# Editing an antibody against a DsrE family protein

The target is a DsrE family protein from a Chloroflexota bacterium. Its binding site spans helices, strands and glycine-rich loops, mixing small hydrophobic patches with charged side chains and exposed backbone.

Target sequence: MHLVLCLLSGPRSEGAHTVKALATAALEGGHRVSVFLAGDGTGHGETLAPLRQAGARVVGCSADAAVRGWDRPGMPGRGSFVDLGEMAADADHLLVF

The binder is an antibody Fv with a heavy chain (HC) and a light chain (LC).

Starting design: VH: QVQLLQGGAGLLKPSETLSLTCAVYGGSVSDYAWSWIRQPPGKGLEWIGEIIHGGLTFYNPSLESRISISVDTSKNQVFLRVRFVTAADTAVYFCSGLSYDGNTYIRSDIWGQGTMVTVSS VL: DIVMTQSPLSLPVTPGEPASISCRSSQSLRYGKRFNLLVWYLQKPGQAPHLLIYLASKRLSGVPGRFSGSGSGTDFTLKISRVEVEDVGVYYCMQTLEIPFTFGQGTKLEIK

Predicted starting complex, target first:
Amino acid sequence: MHLVLCLLSGPRSEGAHTVKALATAALEGGHRVSVFLAGDGTGHGETLAPLRQAGARVVGCSADAAVRGWDRPGMPGRGSFVDLGEMAADADHLLVF
Amino acid sequence: QVQLLQGGAGLLKPSETLSLTCAVYGGSVSDYAWSWIRQPPGKGLEWIGEIIHGGLTFYNPSLESRISISVDTSKNQVFLRVRFVTAADTAVYFCSGLSYDGNTYIRSDIWGQGTMVTVSS
Amino acid sequence: DIVMTQSPLSLPVTPGEPASISCRSSQSLRYGKRFNLLVWYLQKPGQAPHLLIYLASKRLSGVPGRFSGSGSGTDFTLKISRVEVEDVGVYYCMQTLEIPFTFGQGTKLEIK
């Protein structure tokens, strides 16, 4: 199973906690997990490191991060909504937070 | 068959900016999450930071104000800059790439050969 | 920062015999119910490090089966069932639970 989680809300939100909990549980169940960070969700730094290290694919929208000044500008076209579209096409479930 | 070749100046004076490159051959820079790790002569390893897919960066808080990590897809290279160097920055610097097979398994782990950087006193 | 402590720091072995390296963290490396976010590297003389074990116990493809990782929480072990000459070098554990990721001091494995 491939679970895709789109995180739009910032680090202190209920949505962020829900994404981390769902992603962790899905990884523990042996499922493939992708997390796409957009909007304020691109402000998730250190708290997503464990998910990535446990095997989740994490991709951030570089334009959203740059506009918010949280990270350096990313690679154009690599961390964009095109990536979300590709994930969604391969997903069994897509959830937005 | 993906290989990394590191480049950049190895001898600096205090307060200068360290600039290192890591060129990717036989693969795409976009397929990996990239880390920089350094090793002072005769000592252990220190994680400097990483840049993940999409260009988001995470830095060791002890260095955060002075460093930047970036990727240039047109040159297929990864970069590290360290501003305001001191003798404490003297080390071998390694770049490392990590990719996954789309599950919880790591597909590959690749490393550059290391670049010795000396900051004079 | 999470402090990683390795023992022994120096490990002379005879080829063909087993070796065991301990790594202890200052806090639990458990993530969720099943994951332990610990990595083992080997740095052979004059080379960059390379990955052996991730998630405490998963062997990277291409790593010989004589290497195995175990442990959970704060205590981890890397075992080599039969040491070969090419296994010489410095072994590092690294935690990947919290930024900054931190390494143990290293264990130098060498032939007696």
């Amino acid at each position: 199973m491939h679970l895709v989680l789109c995180l739009l809300s910032g680090p202190r939100s209920e949505g962020a906690h829900t994404v981390k909990a769902l992603a962790t549980a899905a990884l523990e169940g042996g499922h493939r997990v992708s997390v796409f960070l957009a909007g304020d969700g691109t402000g998730h730094g250190e708290t997503l490191a464990p998910l990535r290290q446990a095997g989740a694919r994490v991709v951030g929208c570089s334009a959203d991060a740059a506009v918010r000044g949280w990270d350096r500008p990313g690679m154009p076209g690599r961390g964009s909504f095109v990536d979300l579209g590709e994930m969604a096409a391969d997903a069994d479930h897509l959830l937005v937070f | 068959q993906v290989q990394l070749l590191q480049g950049g100046a190895g001898l600096l004076k205090p307060s200068e900016t360290l600039s290192l490159t890591c060129a990717v051959y036989g693969g795409s820079v976009s397929d990996y999450a990239w880390s920089w790790i350094r090793q002072p002569p005769g000592k252990g390893l220190e994680w400097i930071g990483e840049i993940i897919h999409g260009g988001l960066t995470f830095y060791n808080p002890s260095l955060e104000s002075r460093i930047s990590i970036s990727v240039d897809t047109s040159k297929n290279q990864v970069f590290l800059r360290v501003r305001f160097v001191t003798a404490a920055d003297t080390a071998v610097y390694f770049c490392s790439g990590l990719s996954y097979d789309g599950n919880t398994y790591i597909r590959s782990d690749i490393w550059g050969q290391g670049t010795m950087v000396t900051v004079s006193s | 920062d999470i402090v990683m402590t390795q023992s022994p720091l120096s490990l002379p072995v005879t080829p063909g015999e087993p070796a065991s390296i301990s790594c202890r963290s200052s806090q639990s490396l458990r993530y969720g119910k099943r994951f332990n976010l610990l990595v083992w590297y080997l740095q052979k003389p004059g080379q960059a490090p390379h990955l052996l074990i991730y998630l405490a116990s998963k062997r990277l493809s291409g790593v010989p089966g004589r290497f195995s990782g175990s442990g959970s929480g704060t205590d981890f072990t890397l075992k080599i069932s039969r040491v070969e000459v090419e296994d010489v070098g410095v072994y590092y554990c690294m935690q990947t639970l919290e930024i900054p990721f931190t390494f143990g001091q290293g264990t130098k494995l060498e032939i007696k």

Numbering is sequential along each chain, and residues without an HC or LC label belong to the target. Each trial edits the template, the best design so far. All structures and outcomes are computed rather than measured, so they may be mistaken.

Initially, HC Glu50 forms a salt bridge with target Arg52. The LC's first binding loop lies against Thr24, Leu27 and Glu28, while its third covers Glu46, Ala49, Pro50 and Gln53.

## Trial 1: HC Asn103Ser + LC Gly32Ile

Q: Does this pair make the antibody bind better?

A: No, predicted binding is far worse, and the template stays. HC Asn103 only grazes Arg32 and Gly55, as LC Gly32 does Thr24 and Glu28. The variant cannot be placed reliably, and such faint contacts do not explain the loss.

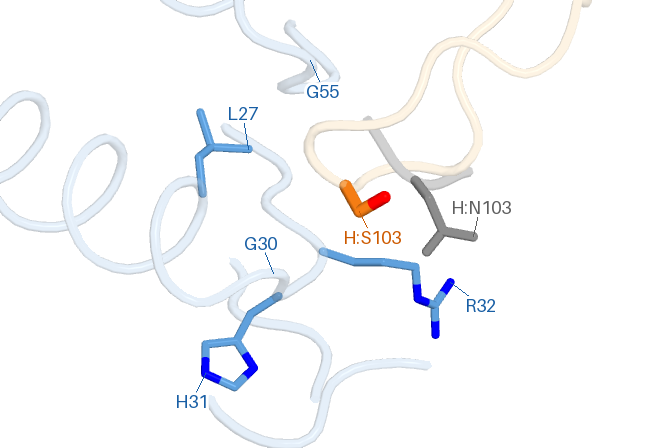
HC Asn103Ser near target Arg32 and Gly55, with the old side chain gray, the new one orange and target residues blue. Throughout, dashed lines are the polar contacts of just the one model drawn; the text goes by what most predictions agree on, which may be fewer bonds.

## Trial 2: HC Ile52Val + LC Phe35Tyr

Q: Does this variant retain less affinity than the template?

A: Yes, it is predicted to retain less and is set aside. HC Ile52 rests against Arg52 and Val58, and LC Phe35 against Leu27, Glu28 and Ala54. The edits merely remove a methyl group and add a hydroxyl, yet no dependable pose emerges to show which matters.

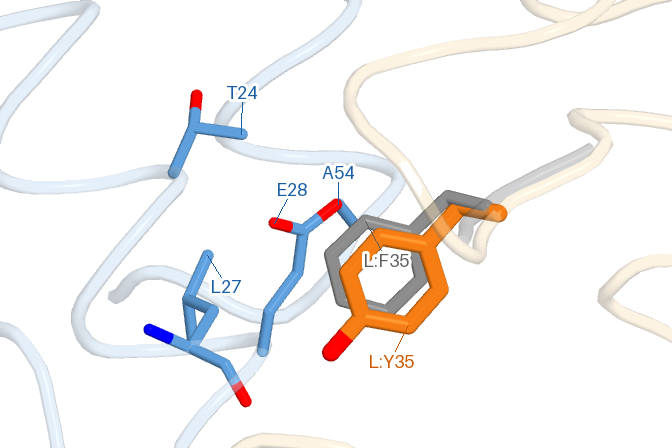
LC Phe35Tyr beside target Thr24, Leu27, Glu28 and Ala54.

## Trial 3: HC Gly55Ser + LC Tyr31Met

Q: Is binding increased, decreased or unchanged?

A: Essentially unchanged in the prediction, so the template stands. LC Met31 gives up the tyrosine's hydrogen bond to Thr24 but keeps Pro50 and Leu51 and reaches Lys20, while LC Phe35 picks up Thr24. HC position 55 only brushes the target before and after. The hydrogen bond seems dispensable when hydrophobic packing remains.

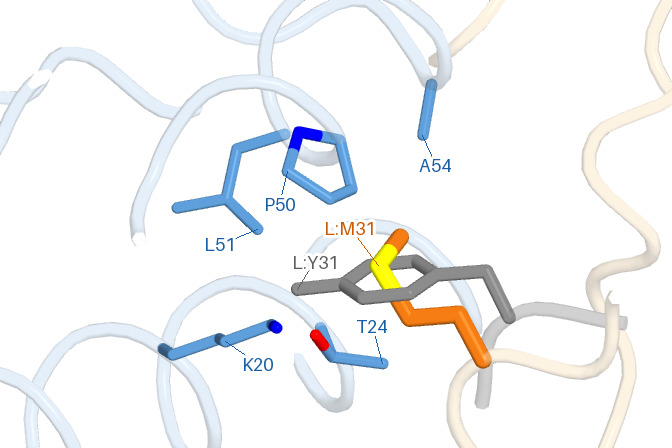
LC Tyr31Met among target Lys20, Thr24, Pro50 and Leu51.

## Trial 4: HC Asn103Tyr + LC Lys33Pro

Q: Is there any binding penalty?

A: Yes, a predicted penalty, and both edits are dropped. LC Lys33 hydrogen-bonds to Glu28 through its backbone, and proline has no amide hydrogen to donate. That may contribute, but HC Tyr103 also adds bulk near Arg32, and the new pose is too uncertain to judge.

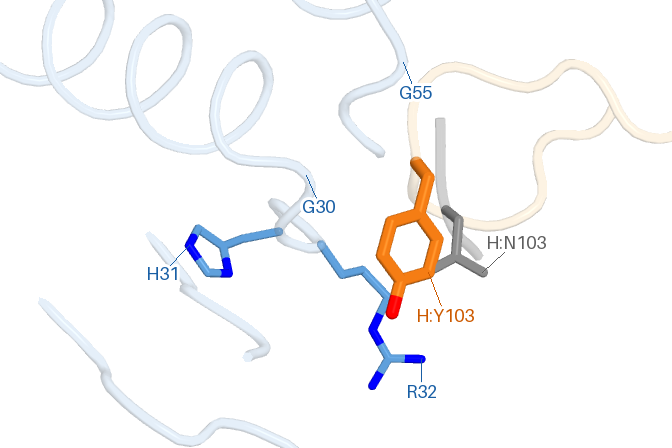
HC Asn103Tyr near target Gly30, His31, Arg32 and Gly55.

## Trial 5: HC Asp31Asn + HC Ile51Val

Q: How is binding affected?

A: Hardly at all, as modelled. Neither position holds a steady target contact before or after, which probably explains why losing a charge and a methyl group matters so little. The template is unchanged.

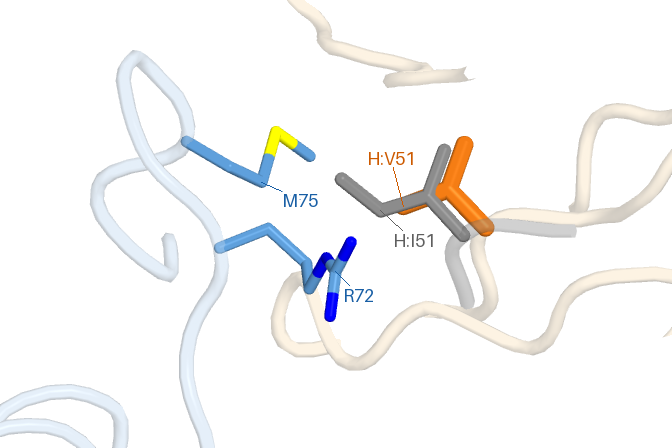
HC Ile51Val with target Arg72 and Met75.

## Trial 6: HC Asn103Lys + LC Phe101Ile

Q: What do these edits do to binding?

A: They weaken predicted binding and are not kept. LC Ile101 removes a ring that lies on Ala49 and Gln53, while HC Lys103 brings positive charge near Arg32. Either could hurt, but there is no trustworthy pose to check.

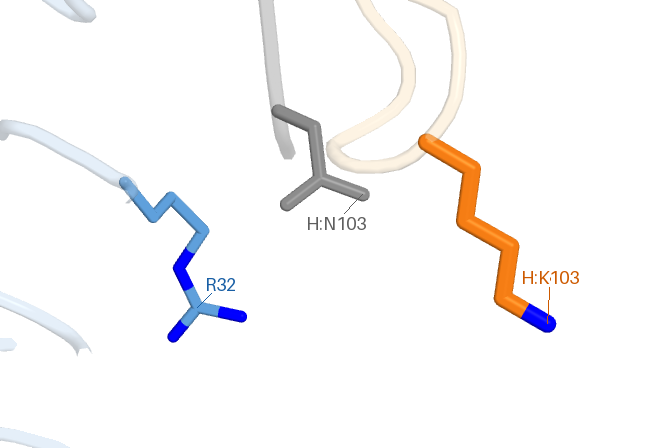
HC Asn103Lys near target Arg32, with the variant laid onto the template's pose.

## Trial 7: HC Ala33Tyr + HC Phe58Tyr

Q: Do two tyrosines make the antibody bind better?

A: Yes, predicted binding goes up, and this becomes the template. Where alanine had no steady contact, HC Tyr33 leans on Arg52 and hydrogen-bonds to the backbone of Ala56 and Val58. HC Tyr58 keeps the old contact with Gly45. Nearby, HC His53 gains packing on Val59 and a backbone bond with Gly60, although LC Tyr31 loses its bond to Thr24. The contacts suggest a role for HC Tyr33, but the edits are not tested separately.

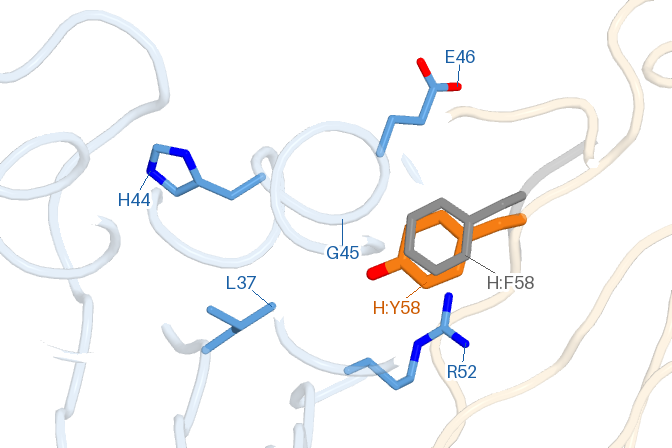
HC Phe58Tyr beside target Gly45, Glu46 and Arg52.

## Trial 8: HC Ile52Asp + HC Asn103Asp

Q: Does this variant hold less affinity than the template?

A: Yes, its computed affinity is lower, so it is discarded. HC Asp52 trades packing against Arg52 and Val58 for a backbone hydrogen bond to Arg78, and HC His53 leaves Val59 and Gly60. HC Asp103 makes no steady contact. Nearby arginines apparently do not guarantee a reward for negative charge.

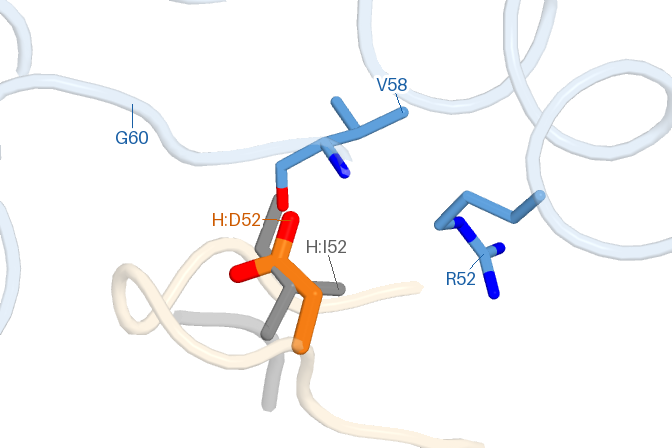
HC Ile52Asp near target Arg52, Val58 and Gly60.

## Trial 9: HC Ile52Gly + LC Arg34Gly

Q: Would you class binding as increased, decreased or unchanged?

A: Decreased, by prediction, and the template stays. HC Gly52 loses Arg52 and Val58, and the bonds from HC Tyr33 to Val58 and HC His53 to Gly60 disappear. LC Gly34 keeps its backbone bond to Glu28 but loses the packing there. Two glycines may also loosen the loops.

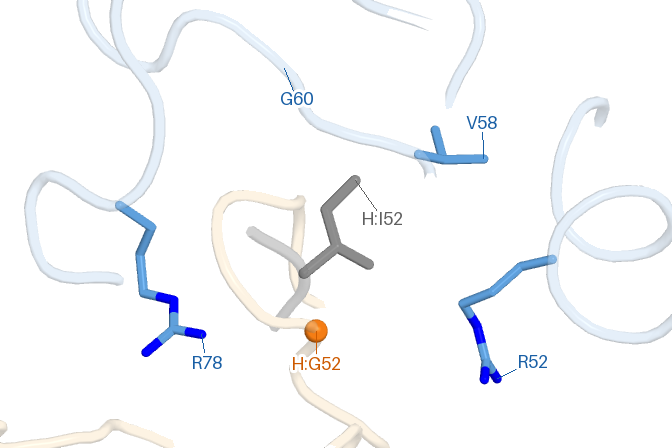
HC Ile52Gly with target Arg52, Val58, Gly60 and Arg78.

## Trial 10: HC Tyr33Ser + HC Tyr58Phe

Q: Does this pair carry a binding penalty?

A: Yes, a modelled penalty, so both tyrosines remain. HC Ser33 loses the packing on Arg52 and the bonds to Ala56 and Val58, whereas HC Phe58 keeps Gly45 and adds Glu46 and Arg52. This again suggests, without isolating it, that reach at HC position 33 helps in this pose.

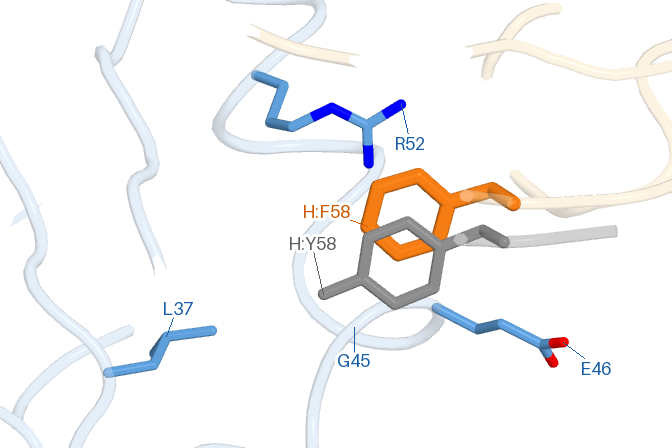
HC Tyr58Phe beside target Leu37, Gly45, Glu46 and Arg52.

## Trial 11: HC His53Arg + LC Phe101Leu

Q: How does binding respond?

A: Very negatively in the prediction, and neither edit is kept. In the template, HC His53 touches Arg57 and Val59 and bonds backbone to backbone with Gly60, while LC Phe101 covers Ala49 and Gln53. The variant has no reliable placement, so repulsion from Arg57 and loss of the LC ring are only possible causes.

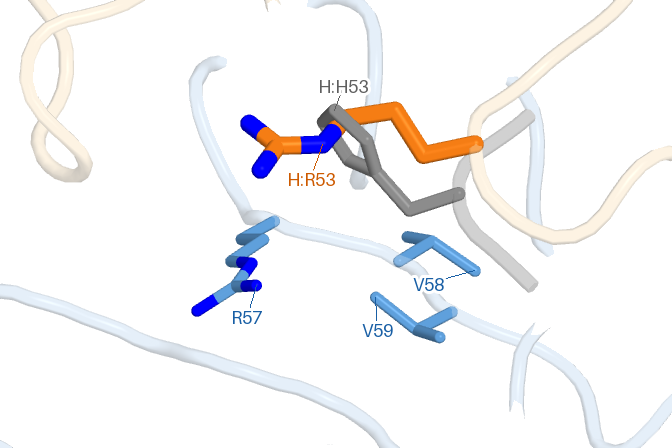
HC His53Arg near target Arg57, Val58 and Val59.

## Trial 12: HC Tyr100Trp + LC Phe101Tyr

Q: What do these aromatic swaps do to binding?

A: They strengthen predicted binding and enter the template. HC Trp100 keeps a hydrogen bond to the Arg52 backbone, loses one to Gln53, and extends its packing from Gly55 across Gln53 and Ala54. LC Tyr101 preserves the ring's contacts and adds a hydrogen bond to Gln53. HC Gly102 also gains a backbone bond with Arg32. Broad rings plausibly suit a surface whose small residues let them come close.

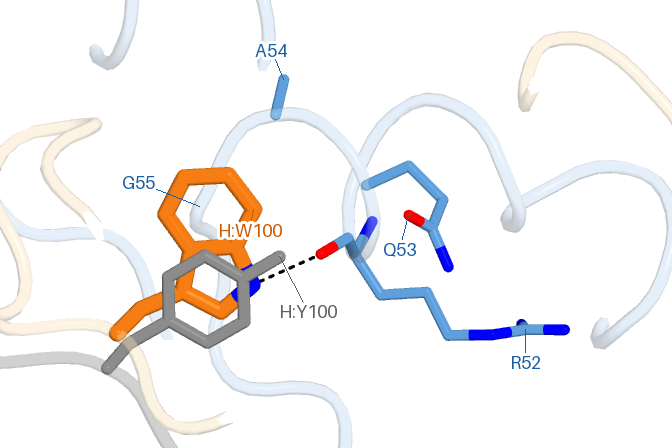
HC Tyr100Trp against target Arg52, Gln53, Ala54 and Gly55.

## Trial 13: LC Tyr31Val + LC Thr96Asp

Q: Does this pair improve binding?

A: No, it is expected to bind worse, and the template holds. LC Val31 keeps only Pro50, losing Thr24 and Leu51. LC Asp96 still meets Gln53, while HC Trp100 and HC Gly102 lose their hydrogen bonds. Valine may be too short, or the new charge costly to bury.

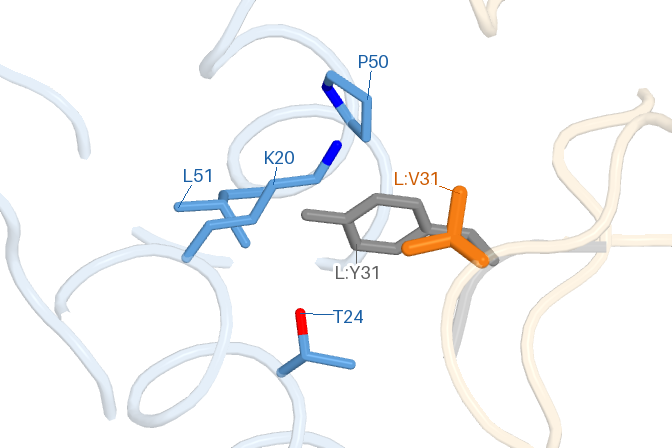
LC Tyr31Val among target Lys20, Thr24, Pro50 and Leu51.

## Trial 14: HC Glu50Tyr + HC Gly54His

Q: Does this variant retain less affinity than the template?

A: Yes, less is predicted, and it is dropped. HC Tyr50 replaces the Arg52 salt bridge with a hydrogen bond to Glu46. HC His54 exchanges bonds to Ser62 for a backbone bond with Arg72 and packing against Thr42, Gly60, Ala65 and Arg78. The pose shifts, and HC Tyr33 loses both hydrogen bonds. The new contacts apparently fail to repay those losses.

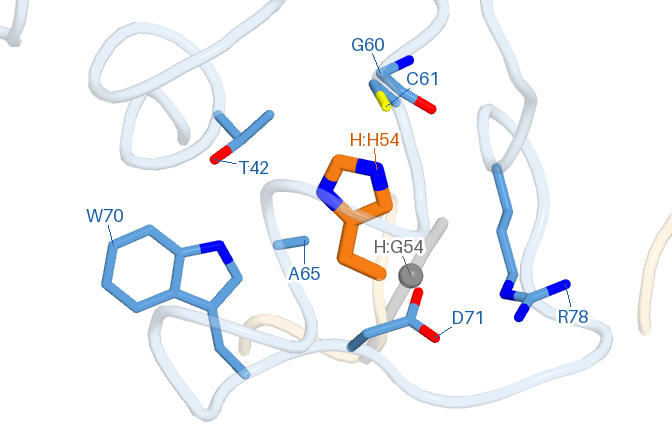
HC Gly54His near target Thr42, Gly60, Ala65 and Arg78, with the old binder laid onto the new pose.

## Trial 15: HC Ile52Ala + LC Tyr31Leu

Q: Is binding increased, decreased or unchanged here?

A: Increased, as computed, and this becomes the template. HC Ala52 gives up Arg52 and Val58, while LC Leu31 still packs against Thr24 and Pro50 without the hydrogen bond or Leu51. These local losses do not explain the gain, but the pose shifts. HC His53 leaves Val58 and Val59, and HC Tyr33 loses its Val58 bond. In exchange, HC Glu50 packs against Arg52, HC Gly55 bonds backbone to backbone with Gly77, and HC Leu56 reaches Gly74. The benefit may come from this reseating.

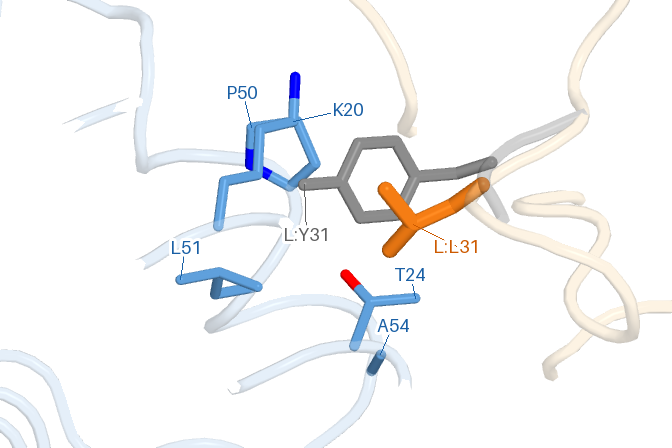
LC Tyr31Leu among target Thr24, Pro50, Leu51 and Ala54.

## Trial 16: HC Leu56Tyr + LC Leu31Ser

Q: Any binding penalty from these edits?

A: Yes, a large predicted one, so both leucines stay. HC Tyr56 keeps target Leu37 and Pro76 but exchanges Val58, Gly74 and Met75 for Val59 and Gly60, hydrogen-bonding to the latter's backbone. HC Thr57 loses its backbone bond with Met75, and LC Ser31 only skims Thr24, Glu28 and Pro50. Two hydrophobic patches seem disturbed at once.

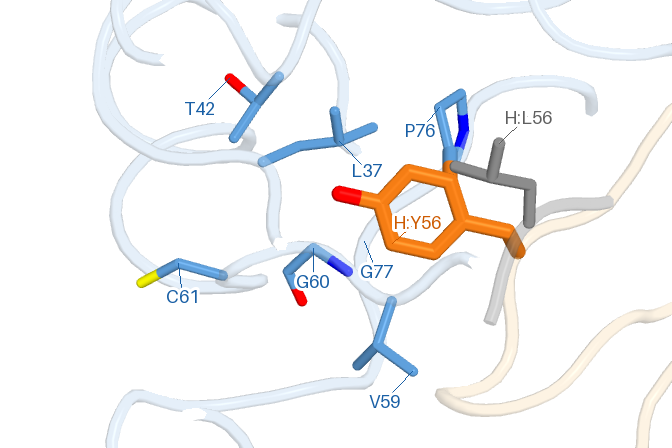
HC Leu56Tyr beside target Leu37, Val59, Gly60 and Pro76.

## The resulting design

The best design comes from trial 15 and carries HC Ala33Tyr + HC Ile52Ala + HC Phe58Tyr + HC Tyr100Trp + LC Tyr31Leu + LC Phe101Tyr. Its predicted binding is far better than the starting design's, and its interface is modelled with confidence.

Final design: VH: QVQLLQGGAGLLKPSETLSLTCAVYGGSVSDYYWSWIRQPPGKGLEWIGEIAHGGLTYYNPSLESRISISVDTSKNQVFLRVRFVTAADTAVYFCSGLSWDGNTYIRSDIWGQGTMVTVSS VL: DIVMTQSPLSLPVTPGEPASISCRSSQSLRLGKRFNLLVWYLQKPGQAPHLLIYLASKRLSGVPGRFSGSGSGTDFTLKISRVEVEDVGVYYCMQTLEIPYTFGQGTKLEIK

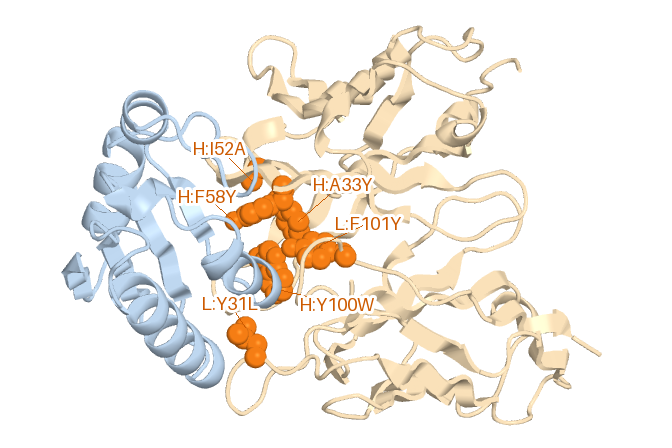
The final complex, with the target pale blue, the binder pale orange and side chains that differ from the start as orange spheres.

## What this target wants

The predictions favor an acidic partner for target Arg52, supplied by HC Glu50, with aromatic rings around it: HC Tyr58 by Gly45 and Arg52, HC Trp100 across Gln53 to Gly55, and LC Tyr101 on Gln53. HC Tyr33 belongs to a favored pair, though it is not among the final pose's main contacts.

They also favor hydrophobic packing from HC Leu56 against Leu37, Val58 and the Gly74 to Pro76 loop, LC Leu31 against Thr24 and Pro50, and LC Phe35 against Leu27 and Ala54. Backbone hydrogen bonds secure both flanks, from LC Lys33 and LC Arg34 to Glu28, and from HC Gly55 and HC Thr57 to the Gly74 to Gly77 stretch. At HC position 52, alanine is favored alongside LC Leu31, but smaller is no general rule, since pairs containing valine, aspartate or glycine fare worse.

The predictions discourage short side chains at LC position 31, aliphatic ones at LC position 101, proline at LC position 33, and replacement of HC Glu50, HC His53, HC Leu56 or HC Asn103. Each caution rests on paired edits, so the share due to any one residue remains an inference.